Target, Prefoldin subunit 1 from Rhodosorus marinus: MSKLDKATVDQVMELGNRVNEIRRHLSQITMQLQNAERERAIARLSLNHLDQLPETTNTFKPVGKMFVLEDKEGLKQQLNESMKQSAEDSAAKASLRDQFVAKLKENEAQVEELTAQLQKQSDGSSSK
Starting design, a nanobody, with residues numbered sequentially along the chain: QVQLVESGGGLVQAGDSLTLSCAASGRTSSLNAMGWFRQHPGKEREFVASIIWSVGITYYADSVKGRFTISRDDVKNMVYLQMNSLKPEDTAVYYCAAWGPGSFGVRESEYDYWGQGTQVTVSS

Folding the sequences together gives this model.
């Protein structure tokens, strides 16, 4: 068995751990973005249904384990504000997701390069 | 389970630089990110900057991009905010904040732990 450079082996291990952490964060933020899109789609459908109801229709919203009476225009305003806030959050998270993707690609390229260096060390030691 | 203590605030003149520090103690291994918020008098807290602990990815509010830099010291469990080219509108109480898994947002309700705040005053 040839002796591999310990510093390079340690670098590959550390980069591998970092790649795993980045993938975990990327999976989480992607799921959060998808859930937010789904929630906004539901809110949009709710707004369409509210627009078709008579002006005097009473509606209820959940407040903890209770429901409270809310008029149609109040509920529409709450939905619109929630959708605006959700869209702003998603924009920030999309920017972070793009940074995670870029960092992942950078680290994967480094792992590939360092792994090639280790292969040369092994080949050089054993082929002679 | 995590305690955050800010330091480095003070009174400075417009154009000056100032560095804020945040010391984290307790169960810090569970933290996902740390960052800074600020609160102007009579207003809600607003996001300033954050750093994702494990990978060093940073995010800044538009109002401070290019002027402020967030960084960390893993050995000391410290996060720093270097504030350059300070303006009177940067006058606020600055809060260190931290959050664990499951949140990447920029809203104060997404942060699990908060410091007590440090005052930064920038005179014109």
């Amino acid at each position: 068995m040839s002796k591999l450079d310990k510093a390079t082996v340690d670098q590959v291990m550390e980069l591998g751990n970092r790649v795993n952490e980045i993938r975990r964060h990327l999976s989480q933020i992607t799921m959060q973005l998808q859930n937010a899109e789904r929630e906004r789609a539901i809110a949009r459908l709710s707004l369409n249904h509210l627009d078709q109801l008579p002006e005097t229709t009473n509606t209820f919203k959940p407040v903890g384990k209770m429901f409270v009476l809310e008029d149609k225009e109040g509920l529409k305003q709450q939905l619109n504000e929630s959708m605006k806030q959700s869209a702003e959050d998603s924009a920030a998270k999309a920017s972070l997701r793009d940074q995670f993707v870029a960092k992942l690609k950078e680290n994967e390229a480094q792992v590939e390069e360092l792994t090639a260096q280790l292969q040369k060390q092994s080949d050089g030691s054993s082929s002679k | 389970q995590v305690q955050l203590v800010e330091s480095g605030g003070g009174l400075v003149q417009a154009g000056d630089s100032l560095t804020l520090s945040c010391a984290a103690s307790g169960r810090t291994s569970s933290l996902n990110a740390m960052g800074w918020f600020r609160q102007h008098p009579g207003k809600e807290r607003e996001f300033v900057a954050s750093i994702i602990w494990s990978v060093g990815i940073t995010y800044y509010a538009d109002s401070v991009k290019g002027r402020f830099t967030i960084s960390r010291d893993d050995v000391k469990n410290m996060v720093y905010l270097q504030m350059n080219s300070l303006k009177p509108e940067d006058t606020a109480v600055y809060y260190c904040a931290a959050w664990g898994p499951g949140s990447f947002g920029v809203r104060e309700s997404e942060y699990d732990y908060w410091g007590q705040g440090t005052q930064v005053t920038v005179s014109s």

The structures here are computed models, and each outcome is a predicted change in binding, not one measured in a laboratory.

### Variant 1: positions 57 and 107

Q: Categorise the paired replacements Ile57 to Lys, in the binder's CDR2, and Arg107 to Tyr, in its CDR3: affinity-enhancing, affinity-reducing or affinity-neutral?

A: Affinity-reducing, by prediction, so the starting design remains the baseline. In that design, Ile57 packs against the target's Gln99, Phe100 and Lys103, while Arg107 packs on the target's Gln85 and Asp89 and forms salt bridges with its Glu88 and Asp89. The variant's modelled pose is too uncertain to show what replaces these contacts. Charge is a likely reason: Lys57 brings a positive charge towards the target's Lys103, and Tyr107 gives up the one that pairs with the acids. The two effects cannot be separated here.

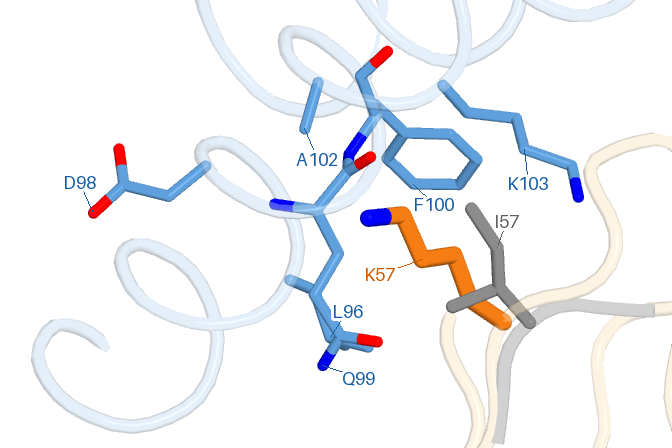
Ile57 to Lys, with the old side chain in gray, the new one in orange and target residues, including Gln99, Phe100 and Lys103, in blue; the variant is laid onto the earlier design's pose. Dashes in these pictures mark polar contacts in a single prediction; a bond that most other predictions lack is treated as absent in the text.

### Variant 2: positions 59 and 103

Q: Do Tyr59 to Phe in CDR2 and Ser103 to Glu in CDR3, made together, do anything to binding at all?

A: Yes, they are predicted to weaken it, and the baseline stays unchanged. The binder's Tyr59 lies against the target's Ala92 and Leu96; Ser103 has no lasting contact with the target. Phe keeps the aromatic ring but loses the hydroxyl, while Glu adds a negative charge. The model gives no reliable new contacts, and the old ones show no hydrogen bond from Tyr59 that would explain the loss. Which replacement is responsible remains open.

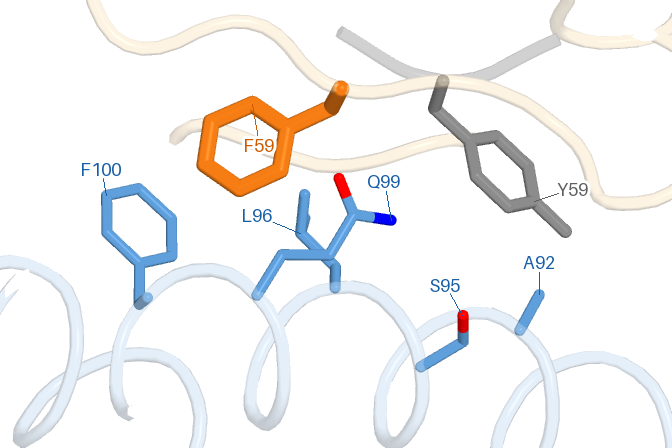
Tyr59 to Phe, drawn with target residues including Ala92, Ser95 and Leu96.

### Variant 3: position 32

Q: Relative to the baseline, is the variant with Asn32 to Gln, in the binder's CDR1, a tighter or a looser binder of the target?

A: Tighter, according to the prediction, and Gln32 is carried forward in the new baseline. Asn32 only grazes the target's His25, whereas the binder's new Gln32 packs against it. Both side chains end in an amide, but Gln is longer, which probably lets it cover the histidine better. This is the only replacement in the variant, so the predicted gain belongs to it.

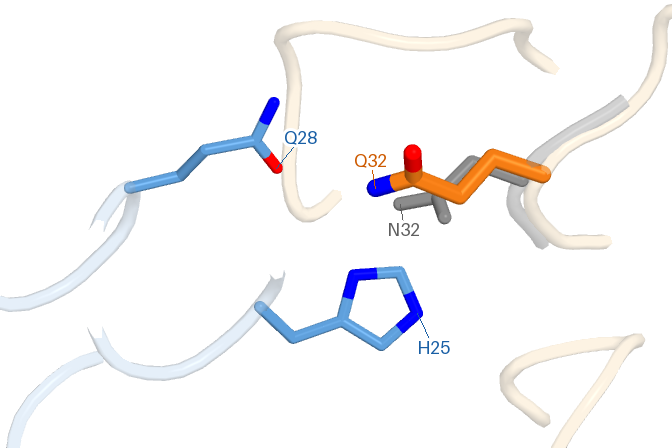
Asn32 to Gln, drawn with target residues His25 and Gln28.

### Variant 4: positions 58, 59 and 103

Q: I hope you don't mind my asking, but do Thr58 to Ser, Tyr59 to Phe and Ser103 to Asp together reduce how well the binder holds onto the target?

A: Yes, the predicted hold is greatly reduced, and none of the three is kept. In the baseline, the backbone of the binder's Thr58 hydrogen-bonds to the target's Gln99, Tyr59 packs on Ala92, Ser95 and Leu96, and Ser103 lightly touches the target's Gln32. No dependable pose shows what becomes of these contacts. Ser also has a backbone that could make the bond at 58, so the contact list does not explain so large a loss. As in the second variant, Phe59 arrives with an acid at 103, and the two remain entangled.

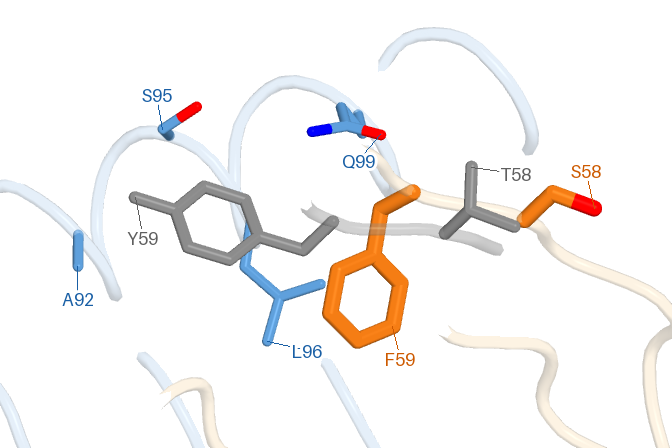
Thr58 to Ser and Tyr59 to Phe, drawn with target residues Ala92, Ser95, Leu96 and Gln99.

### Variant 5: positions 55 and 106

Q: What happens to binding of the target when the binder carries Val55 to Glu in CDR2 and Val106 to Trp in CDR3?

A: Binding probably deteriorates badly, so both valines stay in the baseline. Val55 packs on the target's Ile22, and Val106 on its Ala92 and Lys93. The new contacts cannot be read with any confidence. One plausible cause is that Glu55 sets a charge against the nonpolar Ile22, where a small greasy side chain had been. Trp106 is much bulkier than Val and may contribute too, but the pair is not tested apart.

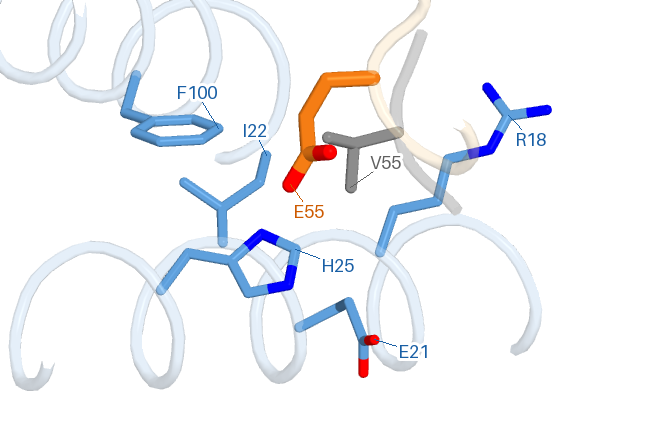
Val55 to Glu, drawn with target residues including Glu21, Ile22, His25 and Phe100.

### Variant 6: positions 54, 58 and 59

Q: Do the CDR2 replacements Ser54 to Lys, Thr58 to Gln and Tyr59 to Met impair binding of this binder to the target?

A: Yes, binding is predicted to be severely impaired, and the baseline does not move. Ser54 has only slight contact with the target's Glu21 and His25. The backbone of Thr58 bonds to Gln99, and Tyr59 covers Ala92, Ser95 and Leu96. The modelled variant offers no trustworthy replacement contacts. Met59 is greasy but lacks both the ring and the hydroxyl of Tyr, which may cost some of that cover. With three neighbouring changes, the blame cannot be divided.

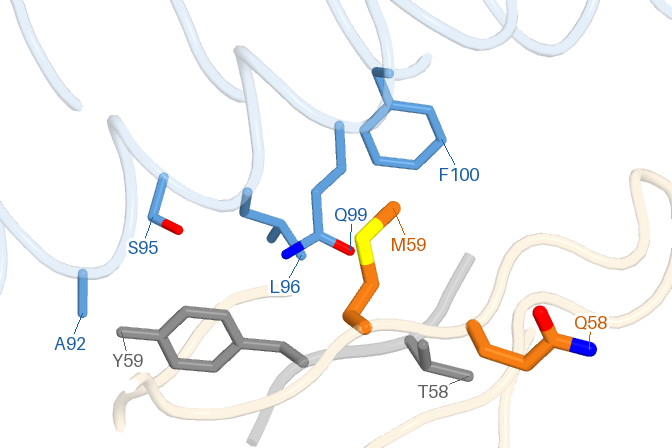
Thr58 to Gln and Tyr59 to Met, drawn with target residues including Ala92, Leu96, Gln99 and Phe100.

### Variant 7: positions 102 and 104

Q: Categorise the CDR3 replacements Gly102 to Arg and Phe104 to Ser: affinity-enhancing, affinity-reducing or affinity-neutral?

A: Strongly affinity-reducing, the prediction says, and neither enters the baseline. The binder's Phe104 packs against the target's His25, Gln28, Ile29, Gln32 and Phe100, a broad patch for one side chain. Beside it, the backbone of Gly102 hydrogen-bonds to the target's Gln32. The variant's pose is unreliable, but Ser is small and polar and probably cannot fill the space of an aromatic ring. Arg102 may add to the harm; this pairing cannot tell.

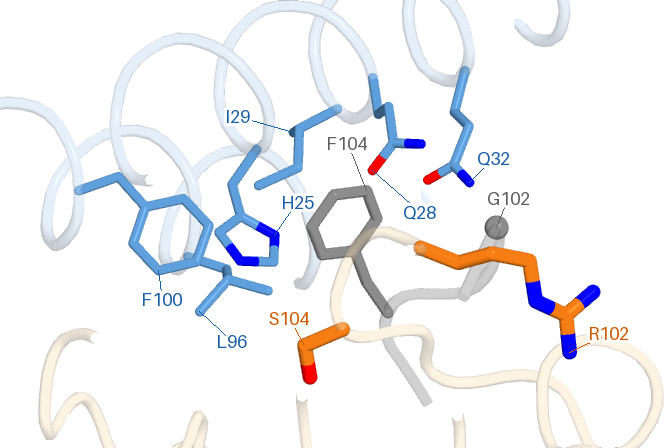
Gly102 to Arg and Phe104 to Ser, drawn with target residues including His25, Ile29, Gln32 and Phe100.

### Variant 8: positions 57 and 106

Q: Do Ile57 to Leu and Val106 to Thr, made together, do anything to binding at all?

A: Yes, the expected effect is weaker binding, and the baseline is retained. Ile57 rests on the target's Gln99, Phe100 and Lys103; Val106 rests on Ala92 and Lys93. Leu is as greasy as Ile but differently branched, while Thr is close to Val in size but more polar. Both are modest changes, and without a dependable pose the contacts do not say which one matters.

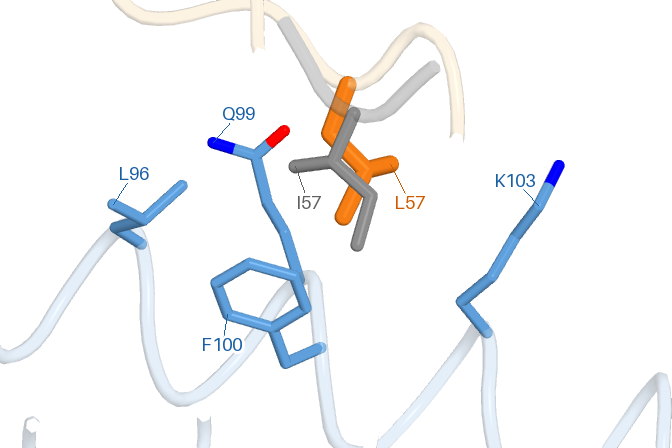
Ile57 to Leu, drawn with target residues Leu96, Gln99, Phe100 and Lys103.

### Variant 9: positions 32 and 104

Q: Relative to the baseline, is the variant with Gln32 to Glu in CDR1 and Phe104 to Leu in CDR3 a tighter or a looser binder of the target?

A: Much looser, by prediction, so the binder keeps Gln32 and Phe104. Gln32 packs on the target's His25, and Phe104 covers His25, Gln28, Ile29, Gln32 and Phe100 of the target. No new contact can be assigned confidently. Leu104 remains greasy but has no aromatic ring, so it probably covers this patch less well. Glu32 also swaps a neutral amide for a negative charge, and its share of the loss is unknown.

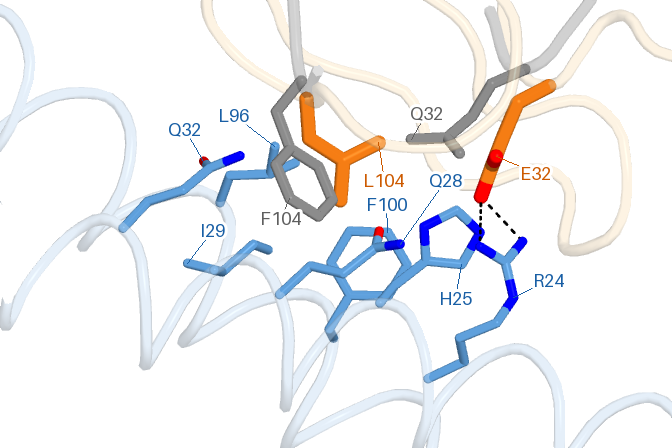
Gln32 to Glu and Phe104 to Leu, drawn with target residues including His25, Gln28, Ile29 and Phe100.

### Variant 10: positions 52, 57 and 104

Q: I hope you don't mind my asking, but do Ile52 to Val, Ile57 to Thr and Phe104 to Tyr together reduce how well the binder holds onto the target?

A: No, the hold is predicted to become firmer, and all three replacements join the baseline. Tyr104 still packs on the target's His25, Gln28, Ile29 and Phe100, adds Lys93 and Leu96, and gives up Gln32. It also hydrogen-bonds to His25 and Gln28. Val52 keeps Phe100 and gains Leu96, while Thr57 keeps all the contacts of Ile57. Nearby, Ser54 gains a hydrogen bond to His25 and Val55 reaches Phe100 and Lys103, though Val106 loses Ala92. Tyr probably helps by adding a hydroxyl while keeping the ring, but the gain belongs to the trio.

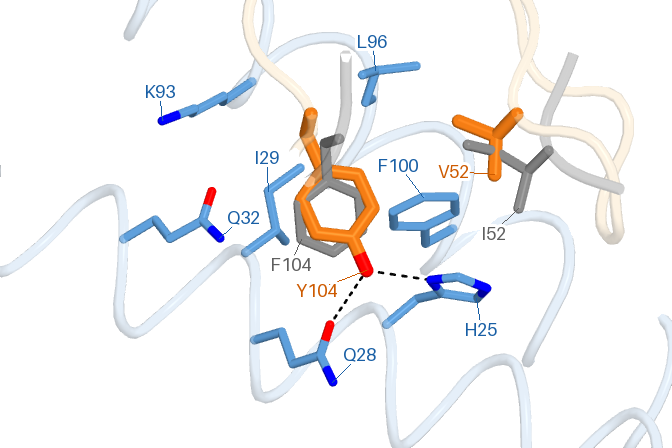
Ile52 to Val and Phe104 to Tyr, drawn with target residues including His25, Gln28, Lys93, Leu96 and Phe100.

### Variant 11: positions 52 and 103

Q: What happens to binding of the target when the binder carries Val52 to Phe in CDR2 and Ser103 to His in CDR3?

A: Binding probably stays about level, and the baseline keeps Val52 and Ser103. Phe52 packs on the same target residues as Val52, Leu96 and Phe100. Ser103 has only a faint contact with the target's Gln32, and His103 has no lasting one. Elsewhere, Val106 regains Ala92, but Ser54 loses its hydrogen bond to His25 and Val55 loses Lys103. These small gains and losses may roughly cancel.

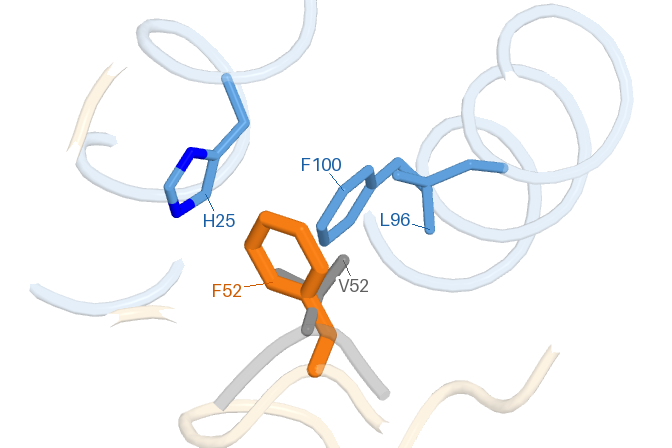
Val52 to Phe, drawn with target residues His25, Leu96 and Phe100.

### Variant 12: positions 55, 104 and 107

Q: Do Val55 to Ala, Tyr104 to Phe and Arg107 to Pro impair binding of this binder to the target?

A: Yes, the prediction is a large impairment, and all three are left out of the baseline. Val55 packs on the target's Ile22, Phe100 and Lys103; Tyr104 hydrogen-bonds to His25 and Gln28 within its wide packing patch; Arg107 packs on Asp89. The variant's own contacts are not reliably modelled. Each replacement gives something up: Ala has less bulk, Phe has no hydroxyl, and Pro has no positive charge. The loss may combine these, but this variant cannot apportion it.

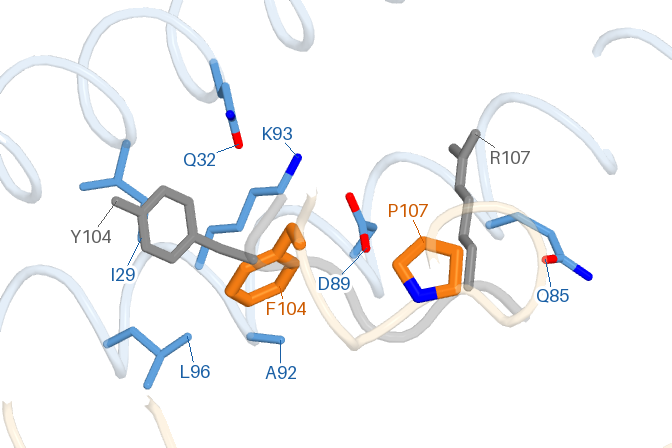
Tyr104 to Phe and Arg107 to Pro, drawn with target residues including Ile29, Asp89, Lys93 and Leu96; the variant is laid onto the earlier design's pose.

### Variant 13: position 107

Q: Categorise Arg107 to Pro, made alone in CDR3: affinity-enhancing, affinity-reducing or affinity-neutral?

A: Affinity-reducing, and by a large predicted margin; Arg107 stays in the baseline. Here the replacement stands alone, so the loss is its own. Arg107 packs on the target's Asp89, and Pro probably fails because it has no positive charge to offer that acid. Its effect on the loop's backbone could matter as well, but no confident pose shows this. In the previous variant, Pro107 could therefore account for much of the damage, without clearing the other two replacements.

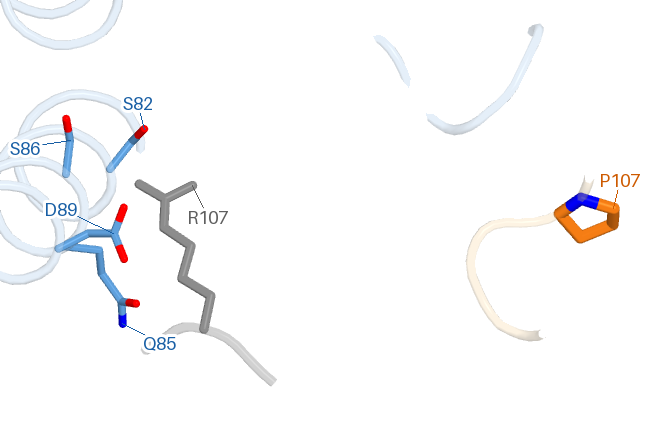
Arg107 to Pro, drawn with target residues Ser82, Gln85, Ser86 and Asp89; the variant is laid onto the earlier design's pose.

### Variant 14: positions 58, 103 and 107

Q: Do Thr58 to Ile, Ser103 to Phe and Arg107 to Tyr, made together, do anything to binding at all?

A: Yes, they are predicted to weaken it greatly, and the baseline is unchanged. The backbone of Thr58 bonds to the target's Gln99, Ser103 barely meets its Gln32, and Arg107 lies against its Asp89. The new arrangement is not modelled with confidence. Tyr107, like Pro107, lacks the positive charge that suits Asp89, which is a probable part of the loss. Whether Ile58 or Phe103 also does harm is not resolved.

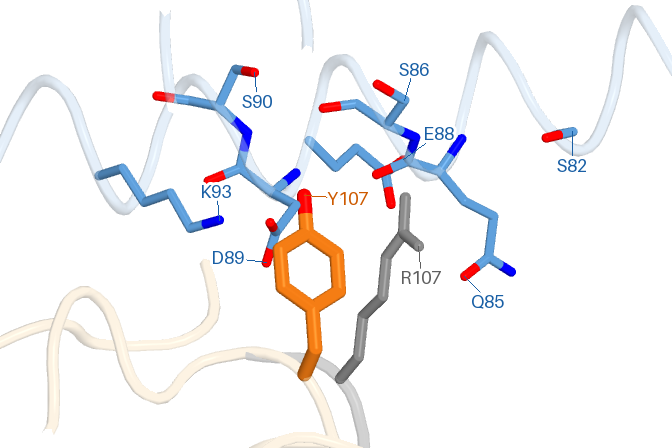
Arg107 to Tyr, drawn with target residues including Gln85, Glu88, Asp89 and Lys93; the variant is laid onto the earlier design's pose.

### Variant 15: positions 33 and 100

Q: Relative to the baseline, is the variant with Ala33 to Gly in CDR1 and Gly100 to Leu in CDR3 a tighter or a looser binder of the target?

A: Tighter, the prediction suggests, and both replacements are carried forward. Neither position has a lasting contact with the target, before or after, so any benefit is probably indirect. Around them, the side chain of Tyr104 gains a hydrogen bond to the backbone of the target's His25, and Val106 packs on Ala92 and Lys93. Against that, Val52 loses Leu96, Ser54 loses its hydrogen bond to His25, and Tyr104 loses Lys93. The contacts do not show how the two replacements share the gain.

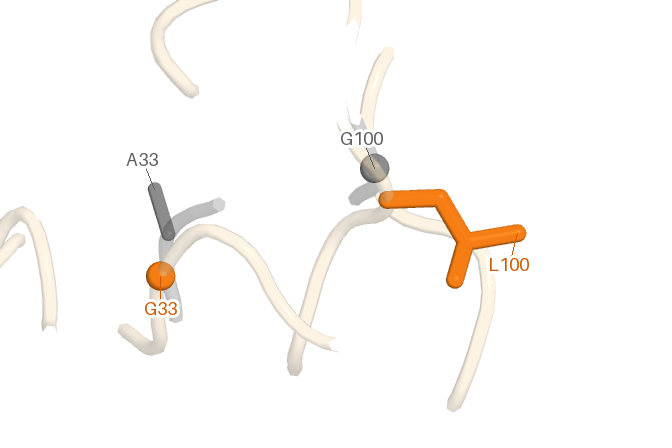
Ala33 to Gly and Gly100 to Leu, with no target residue close enough to be drawn.

### Variant 16: positions 58 and 104

Q: I hope you don't mind my asking, but do Thr58 to Lys in CDR2 and Tyr104 to Gln in CDR3 reduce how well the binder holds onto the target?

A: Yes, the hold is expected to be much reduced, and the baseline stands. Tyr104 hydrogen-bonds to the target's His25 and Gln28 and packs on both, as well as on Ile29, Gln32, Leu96 and Phe100. The backbone of Thr58 holds Gln99. The variant's pose is too unsure to list new contacts. Gln104 is polar but has no ring, so it probably loses much of the packing. Lys58 adds a charge whose effect is not isolated.

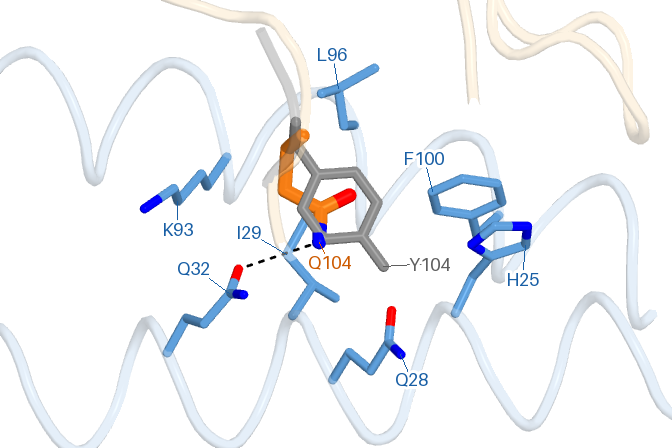
Tyr104 to Gln, drawn with target residues including His25, Gln28, Ile29, Leu96 and Phe100.

### The overall best

Q: Which design is the overall best?

A: It is the baseline left after the last variant, carrying Gln32, Gly33, Val52, Thr57, Leu100 and Tyr104. It is predicted to bind far more strongly than the starting design, though its modelled interface earns only moderate confidence.

Final design: QVQLVESGGGLVQAGDSLTLSCAASGRTSSLQGMGWFRQHPGKEREFVASIVWSVGTTYYADSVKGRFTISRDDVKNMVYLQMNSLKPEDTAVYYCAAWLPGSYGVRESEYDYWGQGTQVTVSS

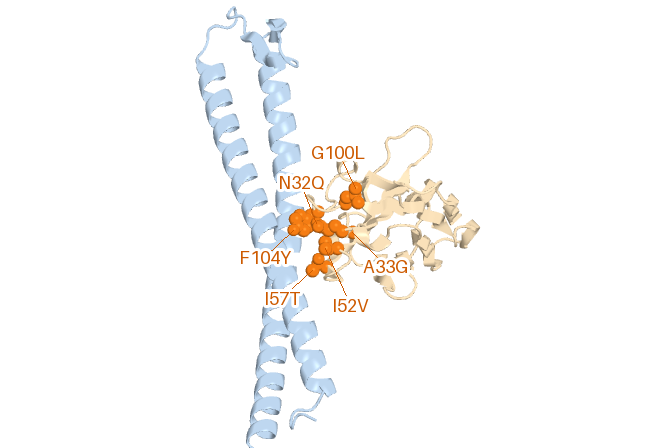
The whole final complex, with the target in pale blue, the binder in pale orange and the side chains that differ from the start as orange spheres.

### What this target wants

Q: What do the predictions favor in a binder for this target?

A: They favor an aromatic side chain at 104, ideally Tyr, set among the target's His25, Gln28, Ile29, Leu96 and Phe100. Ser, Leu and Gln there all accompany large losses, though always with another replacement. Position 107 calls for Arg facing Asp89: Pro alone is costly, and Tyr loses in both of its combinations. At 32, Gln is favored over Asn for covering His25, and Glu is a doubtful choice.

In CDR2, small greasy Val suits 55, beside Ile22 and Phe100, and Val or Phe serves at 52. Thr works at 57, while Lys and Leu appear only in losing combinations. Keeping Tyr59, Thr58 and Val106 is the cautious course, since every variant that changes them loses, but none tests them alone. Gly33 and Leu100 are worth keeping as a pair, even though neither touches the target.